# Tuning a minibinder against a bacterial ATPase

The starting design was a 73-residue minibinder that laid its first helix across a bacterial ATPase, with a strand and nearby loops adding contacts alongside. All structures and outcomes here were computed, and none has been tested experimentally.

Target (possibly a single domain): MKINRLQFSIDIKAGKTEIWQALWNERSYRDWAGVFLDGSYAITDDWKEGSKVLFLSPDQNGIYSIIKKHIPNKIMMFEHQGNVVKGKEQPIDDETKKWSGTTELYTLTEGTGYNILTVDIDVLDEHLHFMKNTFPKALERIKNNCR

Starting binder: KEFNSFMLSFSFNAIASDAKEKDGGNVKARVKVSDDGTSLELTIVMKNLSEEEKRKYASLFIKAVEKAVGLDD

Folding the sequences together gives this model.
Amino acid sequence: MKINRLQFSIDIKAGKTEIWQALWNERSYRDWAGVFLDGSYAITDDWKEGSKVLFLSPDQNGIYSIIKKHIPNKIMMFEHQGNVVKGKEQPIDDETKKWSGTTELYTLTEGTGYNILTVDIDVLDEHLHFMKNTFPKALERIKNNCR
Amino acid sequence: KEFNSFMLSFSFNAIASDAKEKDGGNVKARVKVSDDGTSLELTIVMKNLSEEEKRKYASLFIKAVEKAVGLDD
Repeated sequence: MKINRLQFSIDIKAGKTEIWQALWNERSYRDWAGVFLDGSYAITDDWKEGSKVLFLSPDQNGIYSIIKKHIPNKIMMFEHQGNVVKGKEQPIDDETKKWSGTTELYTLTEGTGYNILTVDIDVLDEHLHFMKNTFPKALERIKNNCR
Repeated sequence: KEFNSFMLSFSFNAIASDAKEKDGGNVKARVKVSDDGTSLELTIVMKNLSEEEKRKYASLFIKAVEKAVGLDD
């Protein structure tokens, strides 16, 4: 099993606050995350550092993660921990240890007349093709939601 | 339709959980799509299951793959 670090970026002519809202507001999140899997949603008590987030499909299968860093309008970093099956967090077993600790980093920086949304993400070999073809579409959806 | 490896992984996890809880089996599956998307490799390992239980879970894995590639019946 190999882990690959991918980077995606998109230029968005919108304010930092509007982009951050398009990323993490419940309705907007469901829209752009749905590009990966229809009906995707997130459950968290809050979006603060140290908080747990469940990233789920409609069947309540997915992953649970910890927010390792959050600077509003600048940085959101998730550290993925383990699987969720039928709404229940699974132990970090020997198979899960192979990918537990992988990260997903969203960074917002200033360009000339626009802001740049950059995503740095650890991707398992089995998901490489899907992520390379799908993440740019999700970024376009985020951009469109800022208009 | 594009192959959805996230959908498949979540389905595989659910099937593996059922096999362990209901029948005491140890099953796992992986899928790998080539970088250009032209080939798909599926690996399934089933342990501690009867032949009938293996047929049951094999059917569930096959249905999950059909759904992920858009070949639903």

On that helix, Phe6 sat against the target's Phe36, His127, Phe130 and Met131, Phe10 lay on the target loop around Gly62, and Asp18 paired with target Lys86. The binder's first strand ran past target Glu126 and His129. Below, "the parent" means the best design at the time.

## 1. S5Y+K28R+G37D

Binder Ser5 hydrogen-bonded to target His127, Lys28 formed a salt bridge with target Glu95, and Gly37 grazed target His129. Relative to the parent, these substitutions greatly weakened the predicted association. Tyr5 rested on target His127 and Phe130, but the hydrogen bond and salt bridge disappeared, as did binder Asn4's contacts. Tyrosine may have crowded Asn4 out, though its effect wasn't isolated.

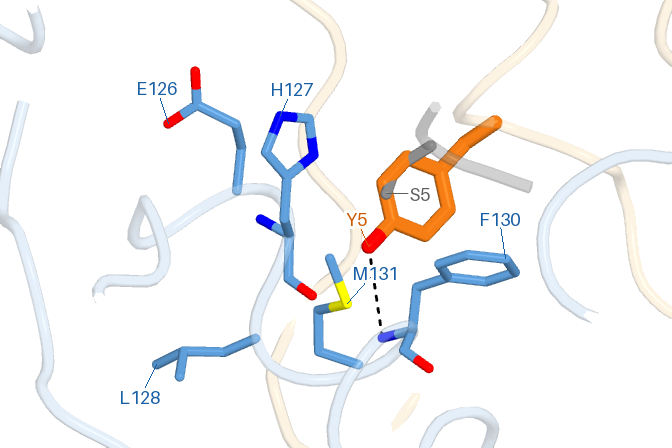
S5Y near target His127 and Phe130, with the old side chain gray, the new one orange and target residues blue. Only one of the repeated predictions is pictured each time, with dashes for its possible hydrogen bonds; the text goes by what most predictions agree on, which may be fewer bonds.

## 2. F10L+N13V

Binder Phe10 covered target Leu37, Ser57, Asn61 and Gly62, while Asn13 hydrogen-bonded to target Asn83. The binder bearing both substitutions was predicted to outperform the parent and replaced it. Leu10 kept the Gly62 contact, Val13 leaned on Asn83, and binder Met7 and Ser17 reached target Leu37 and Val85, respectively. Compact nonpolar side chains may have let the helix settle better, but neither can take sole credit.

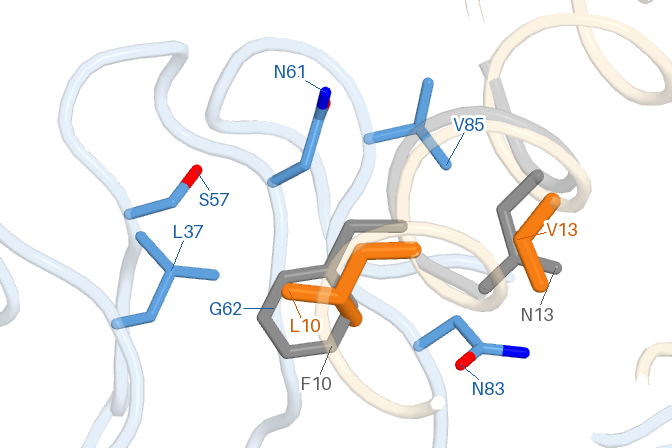
F10L+N13V with target Leu37, Asn61, Gly62 and Asn83.

## 3. E2R+K32I+G37D

Binder Glu2 had no steady partner, Lys32 paired with target Asp125 and touched Glu126, and Gly37 brushed target His129. Honestly, the modelled mutant looked like a big step backward. It docked differently, with Arg2 on target Val85 and Gln90 and Ile32 out of steady contact. Losing the salt bridge or reversing the charge at position 2 could each have contributed.

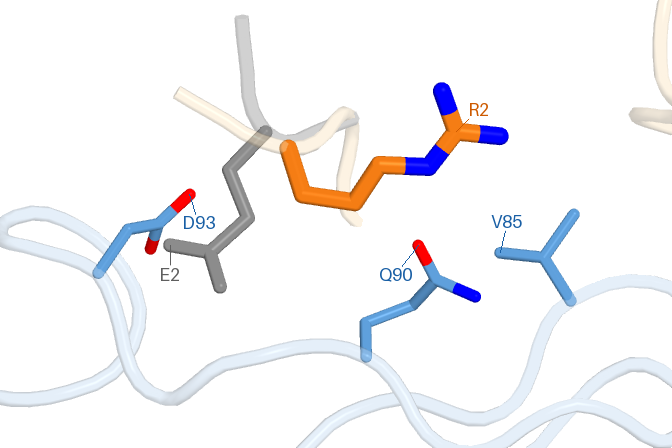
E2R near target Val85 and Gln90, with the parent overlaid on the variant's pose.

## 4. M7L+V69L

Binder Met7 rested on target Leu37, while Val69, in the second helix, had no lasting target contact. The pair weakened the computed association relative to the parent. The binder shifted, leaving Leu7 just skimming target Ile63 and Asn83. Branched leucine may fit less well than flexible methionine, although V69L could also have mattered.

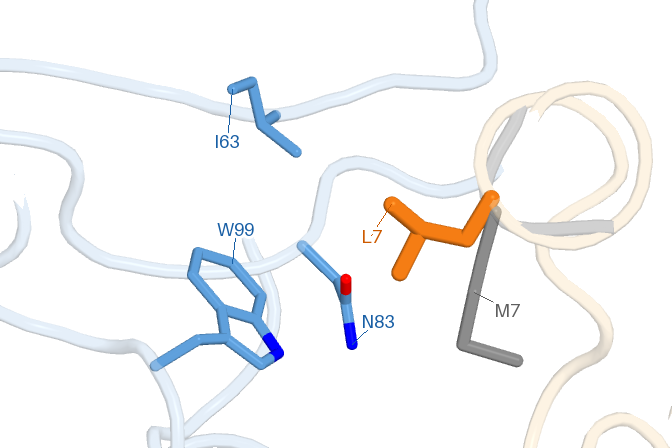
M7L near target Ile63 and Asn83, with the parent overlaid on the variant's pose.

## 5. E2K

Glu2, in the binder's opening loop, made no consistent contact with the target. In the prediction, the lysine variant badly underperformed the parent and could not be placed reliably. The contacts don't explain this, but together with round 3 it suggests that positive charge is unwelcome here.

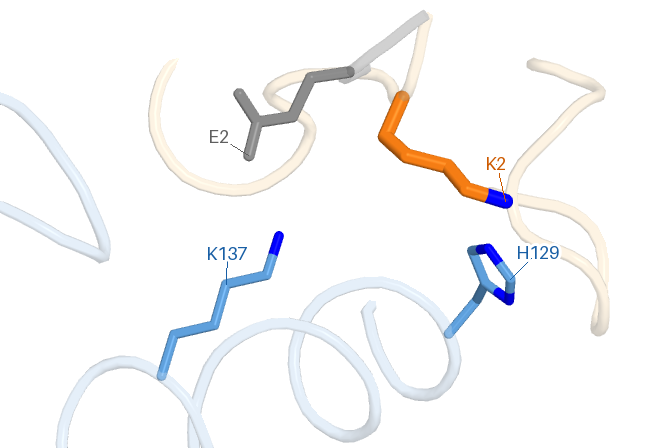
E2K placed on the parent's pose, near target His129 and Lys137.

## 6. A14W

Ala14, on the binder's first helix, lightly touched target Asn61 and Val85. The tryptophan mutant looked like a major predicted setback, with no convincing docking arrangement. My guess is that the large ring had no room between the helix and those target loops.

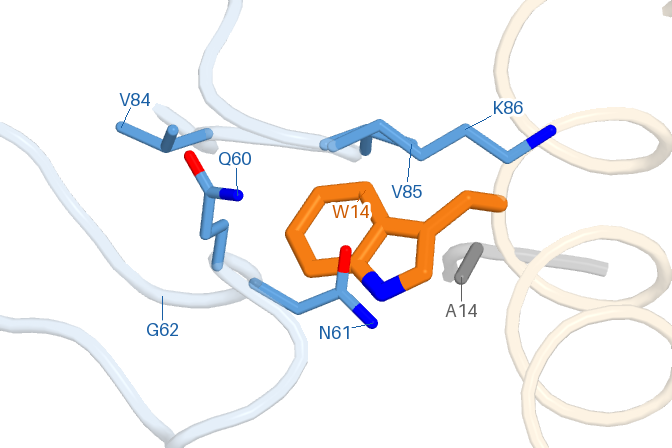
A14W placed on the parent's pose, near target Asn61 and Val85.

## 7. M7L+L10F+T43N

Binder Met7 and Leu10 touched target Leu37 and Gly62, respectively, while Thr43 on the second strand had no steady target partner. Together the substitutions sharply weakened the modelled association. Phe10 moved onto target His127, Phe130 and Met131, Leu7 met target Trp99, and the salt bridges to target Asp125 and Lys132 broke. Phenylalanine may have drawn the helix out of register toward that aromatic patch, though the earlier M7L variant had shifted too.

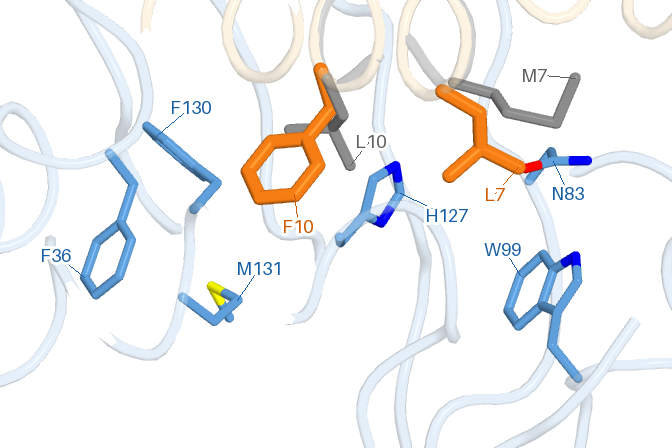
M7L+L10F near target Trp99, His127 and Phe130, with the parent overlaid on the variant's pose.

## 8. A14L+D35I

Binder Ala14 grazed target Asn61 and Val85. Asp35, in a binder loop, touched target Leu128, paired with Lys132 and hydrogen-bonded through its backbone to His129. The double mutant was predicted to fall far short of the parent, and its placement was uncertain. Crowding at position 14 and loss of the charge pair are both plausible causes.

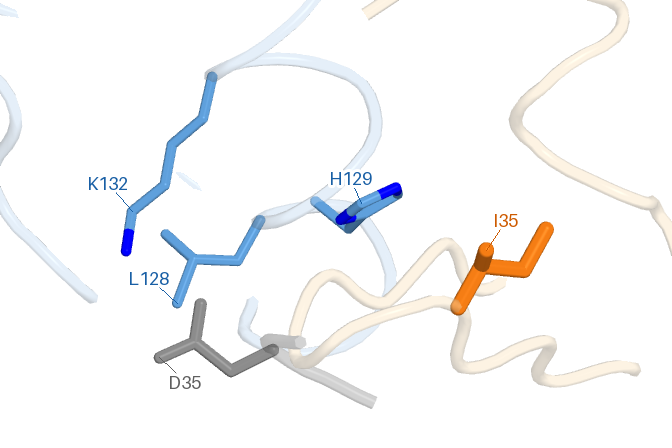
D35I placed on the parent's pose, near target Leu128, His129 and Lys132.

## 9. F6W

By now, binder Phe6 lay against target Leu37 and Phe130. The modelled tryptophan mutant looked like an improvement and became the parent. Trp6 kept both contacts and added target His127. The broader ring probably covered this largely nonpolar patch more fully, and as a lone substitution it earned the credit.

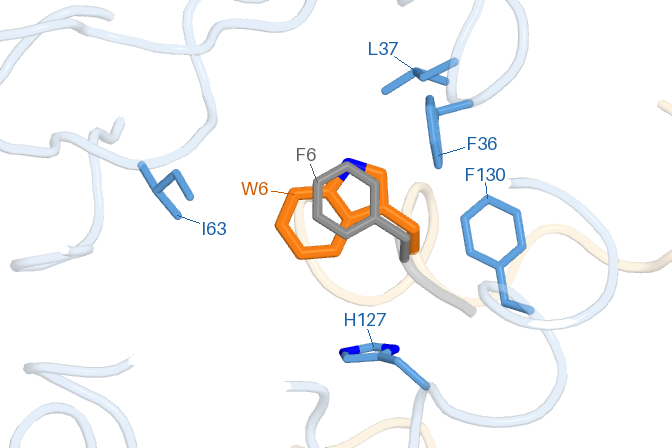
F6W among target Leu37, His127 and Phe130.

## 10. L10F+R30K+V31F

Binder Leu10 sat on target Asn61 and Gly62. On the strand, Arg30 brushed target Met1 and Glu126, and Val31 brushed target Glu126 and His127. The substitutions left the predicted association about the same and were not kept. Phe31 settled against Glu126, and binder Trp6 traded target Leu37 for Phe36 and Met131, but polar links to target Gln90 and Glu95 vanished. Gains and losses may have cancelled.

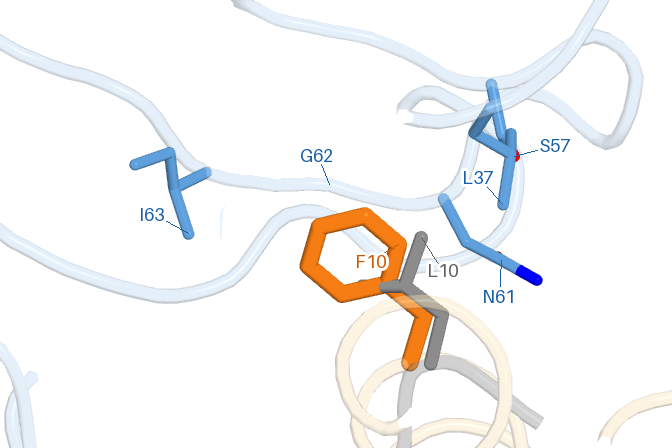
L10F beside target Asn61 and Gly62.

## 11. S17H

Ser17, on the binder's first helix, touched target Val85 and hydrogen-bonded to Gln90. The histidine variant performed like the parent in the prediction, so serine stayed. His17 preserved both interactions and added packing against Gln90, apparently doing much the same job.

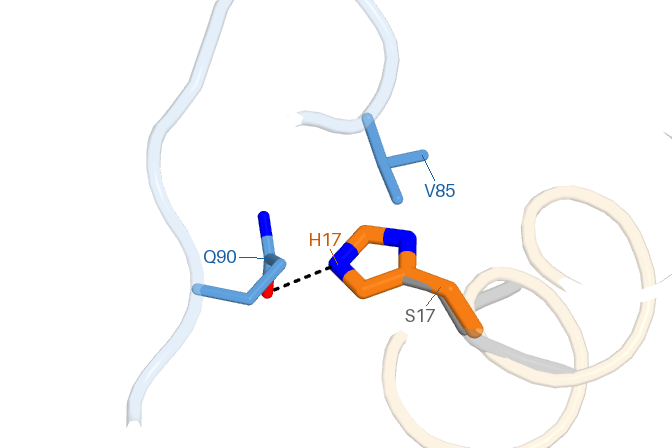
S17H beside target Val85 and Gln90.

## 12. A14Y+V33N+D35S

Binder Ala14 skimmed target Asn61 and Val85, and Asp35 engaged target Leu128, His129 and Lys132. Binder Val33 touched His129 and shared a backbone hydrogen bond with target Glu126. Frankly, the computed mutant looked far worse, with no trustworthy placement. As in round 8, bulk at position 14 came with loss of the Asp35 charge, so either could be responsible, as could V33N.

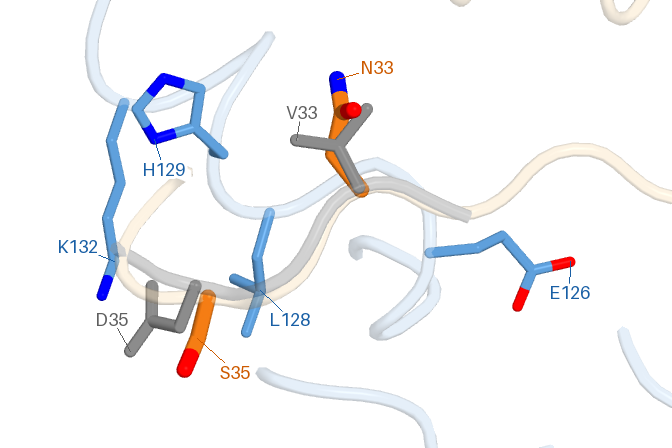
V33N+D35S placed on the parent's pose, near target Glu126, His129 and Lys132.

## 13. F61V

Phe61, in the binder's second helix, had no regular contact with the target. Valine there greatly weakened the predicted association, and no dependable complex emerged. Interface contacts offer no explanation, but phenylalanine may support the binder's own core.

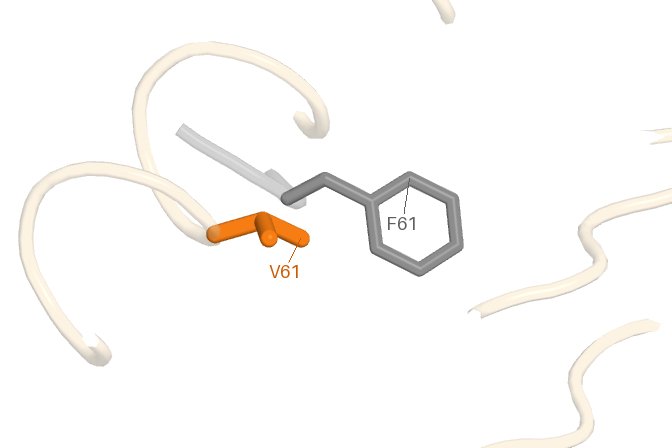
F61V placed on the parent's pose, with no target residue close enough to draw.

## 14. K28L+S34F

Binder Lys28 formed a salt bridge with target Glu95, and loop residue Ser34 grazed target His129. The binder bearing both substitutions was predicted to underperform the parent severely, without a well-defined position on the target. Leucine cannot pair with glutamate, and phenylalanine might crowd the loop, but the two effects weren't separated.

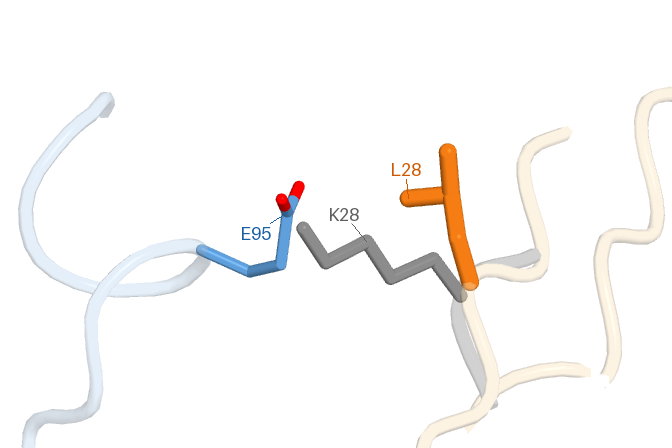
K28L placed on the parent's pose, near target Glu95.

## 15. W6L+R30K

Binder Trp6 covered target Leu37, His127 and Phe130, while Arg30 only brushed target Met1 and Glu126. The modelled mutant looked like a step backward. Leu6 held only Phe130, Lys30 had no steady partner, and binder Val33 lost its backbone bond to Glu126. Since R30K had also appeared in the neutral round 10, the missing ring is the likelier cause.

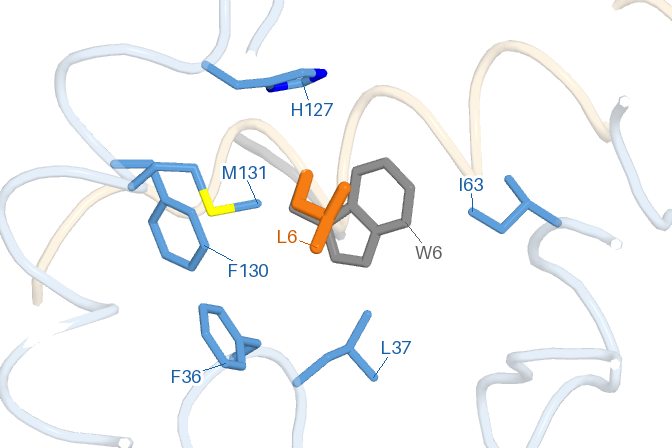
W6L among target Leu37, His127 and Phe130.

## 16. L10F+R30S

Binder Leu10 lay on target Asn61 and Gly62, and Arg30 made glancing contact with target Met1 and Glu126. Relative to the parent, the pair greatly weakened the computed association. The binder docked differently, with Phe10 on target Leu37, His127, Phe130 and Met131. It may have competed for Trp6's patch, although round 10 showed that Phe10 can be tolerated in other company.

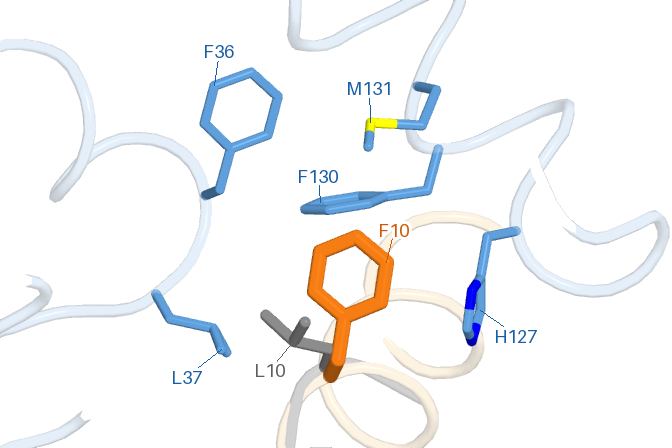
L10F near target His127, Phe130 and Met131, with the parent overlaid on the variant's pose.

## 17. S17H+V31F+K63Q

Binder Ser17 contacted target Val85 and Gln90, Val31 grazed target Glu126 and His127, and second-helix Lys63 had no steady target partner. The triple mutant was predicted to outperform the parent and was kept. His17 rested on Val85 without the Gln90 hydrogen bond, and Phe31 lay against Glu126. Binder Ser5 gained packing on His127 and Trp6 reached target Ile63, while binder Val33 lost its contacts. S17H alone had been neutral, so the gain probably needed one or both companions.

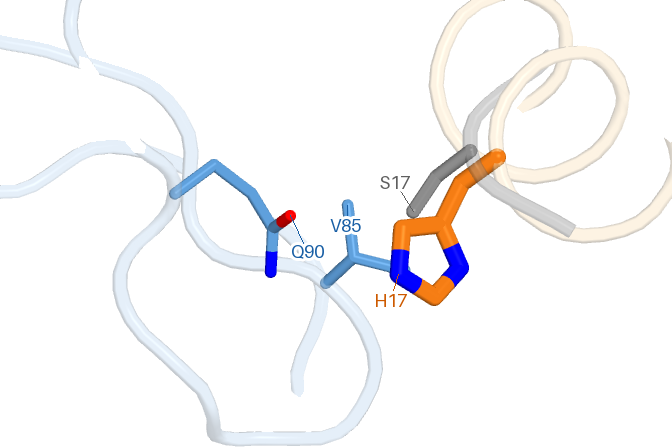
S17H with target Val85 and Gln90.

## What this target wants

The best design carried F6W+F10L+N13V+S17H+V31F+K63Q. It was predicted to be far better than the start, with a confidently modelled interface.

Final binder: KEFNSWMLSLSFVAIAHDAKEKDGGNVKARFKVSDDGTSLELTIVMKNLSEEEKRKYASLFIQAVEKAVGLDD

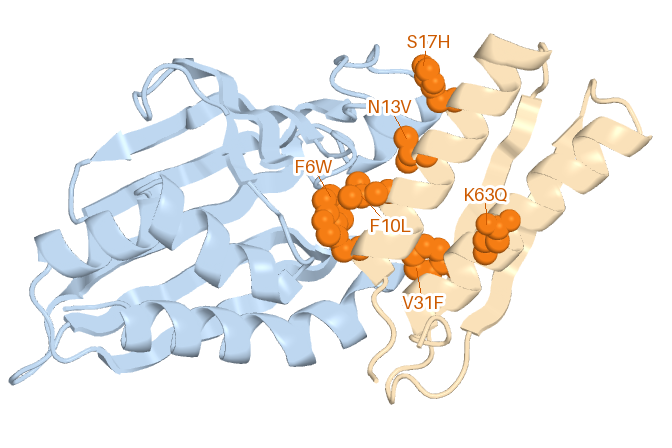
The final complex, with the target pale blue, the binder pale orange and side chains that differ from the start as orange spheres.

The predictions favor an interface carried by the binder's first helix. That means a large aromatic at position 6 against target Leu37, Ile63 and Phe130, with methionine at 7 also on Leu37. Further along, they favor compact nonpolar residues at 10 and 13, facing target Asn61, Gly62 and Asn83. Serine or histidine suits position 17 beside target Val85.

Around that core, the favored design kept hydrogen bonds from binder Asn4, Ser5 and Asp35 to target Phe36, His127 and His129, respectively. Binder Glu2 also bonded to His129, Asp18 paired with target Lys86, and Phe31 covered target Glu126.

The predictions argue against positive charge at binder position 2, bulk at 14, and shrinking Phe61 or, probably, Trp6. Phenylalanine at 10 looked risky, as did removing the charges at 28, 32 or 35, though those were only tried alongside other substitutions.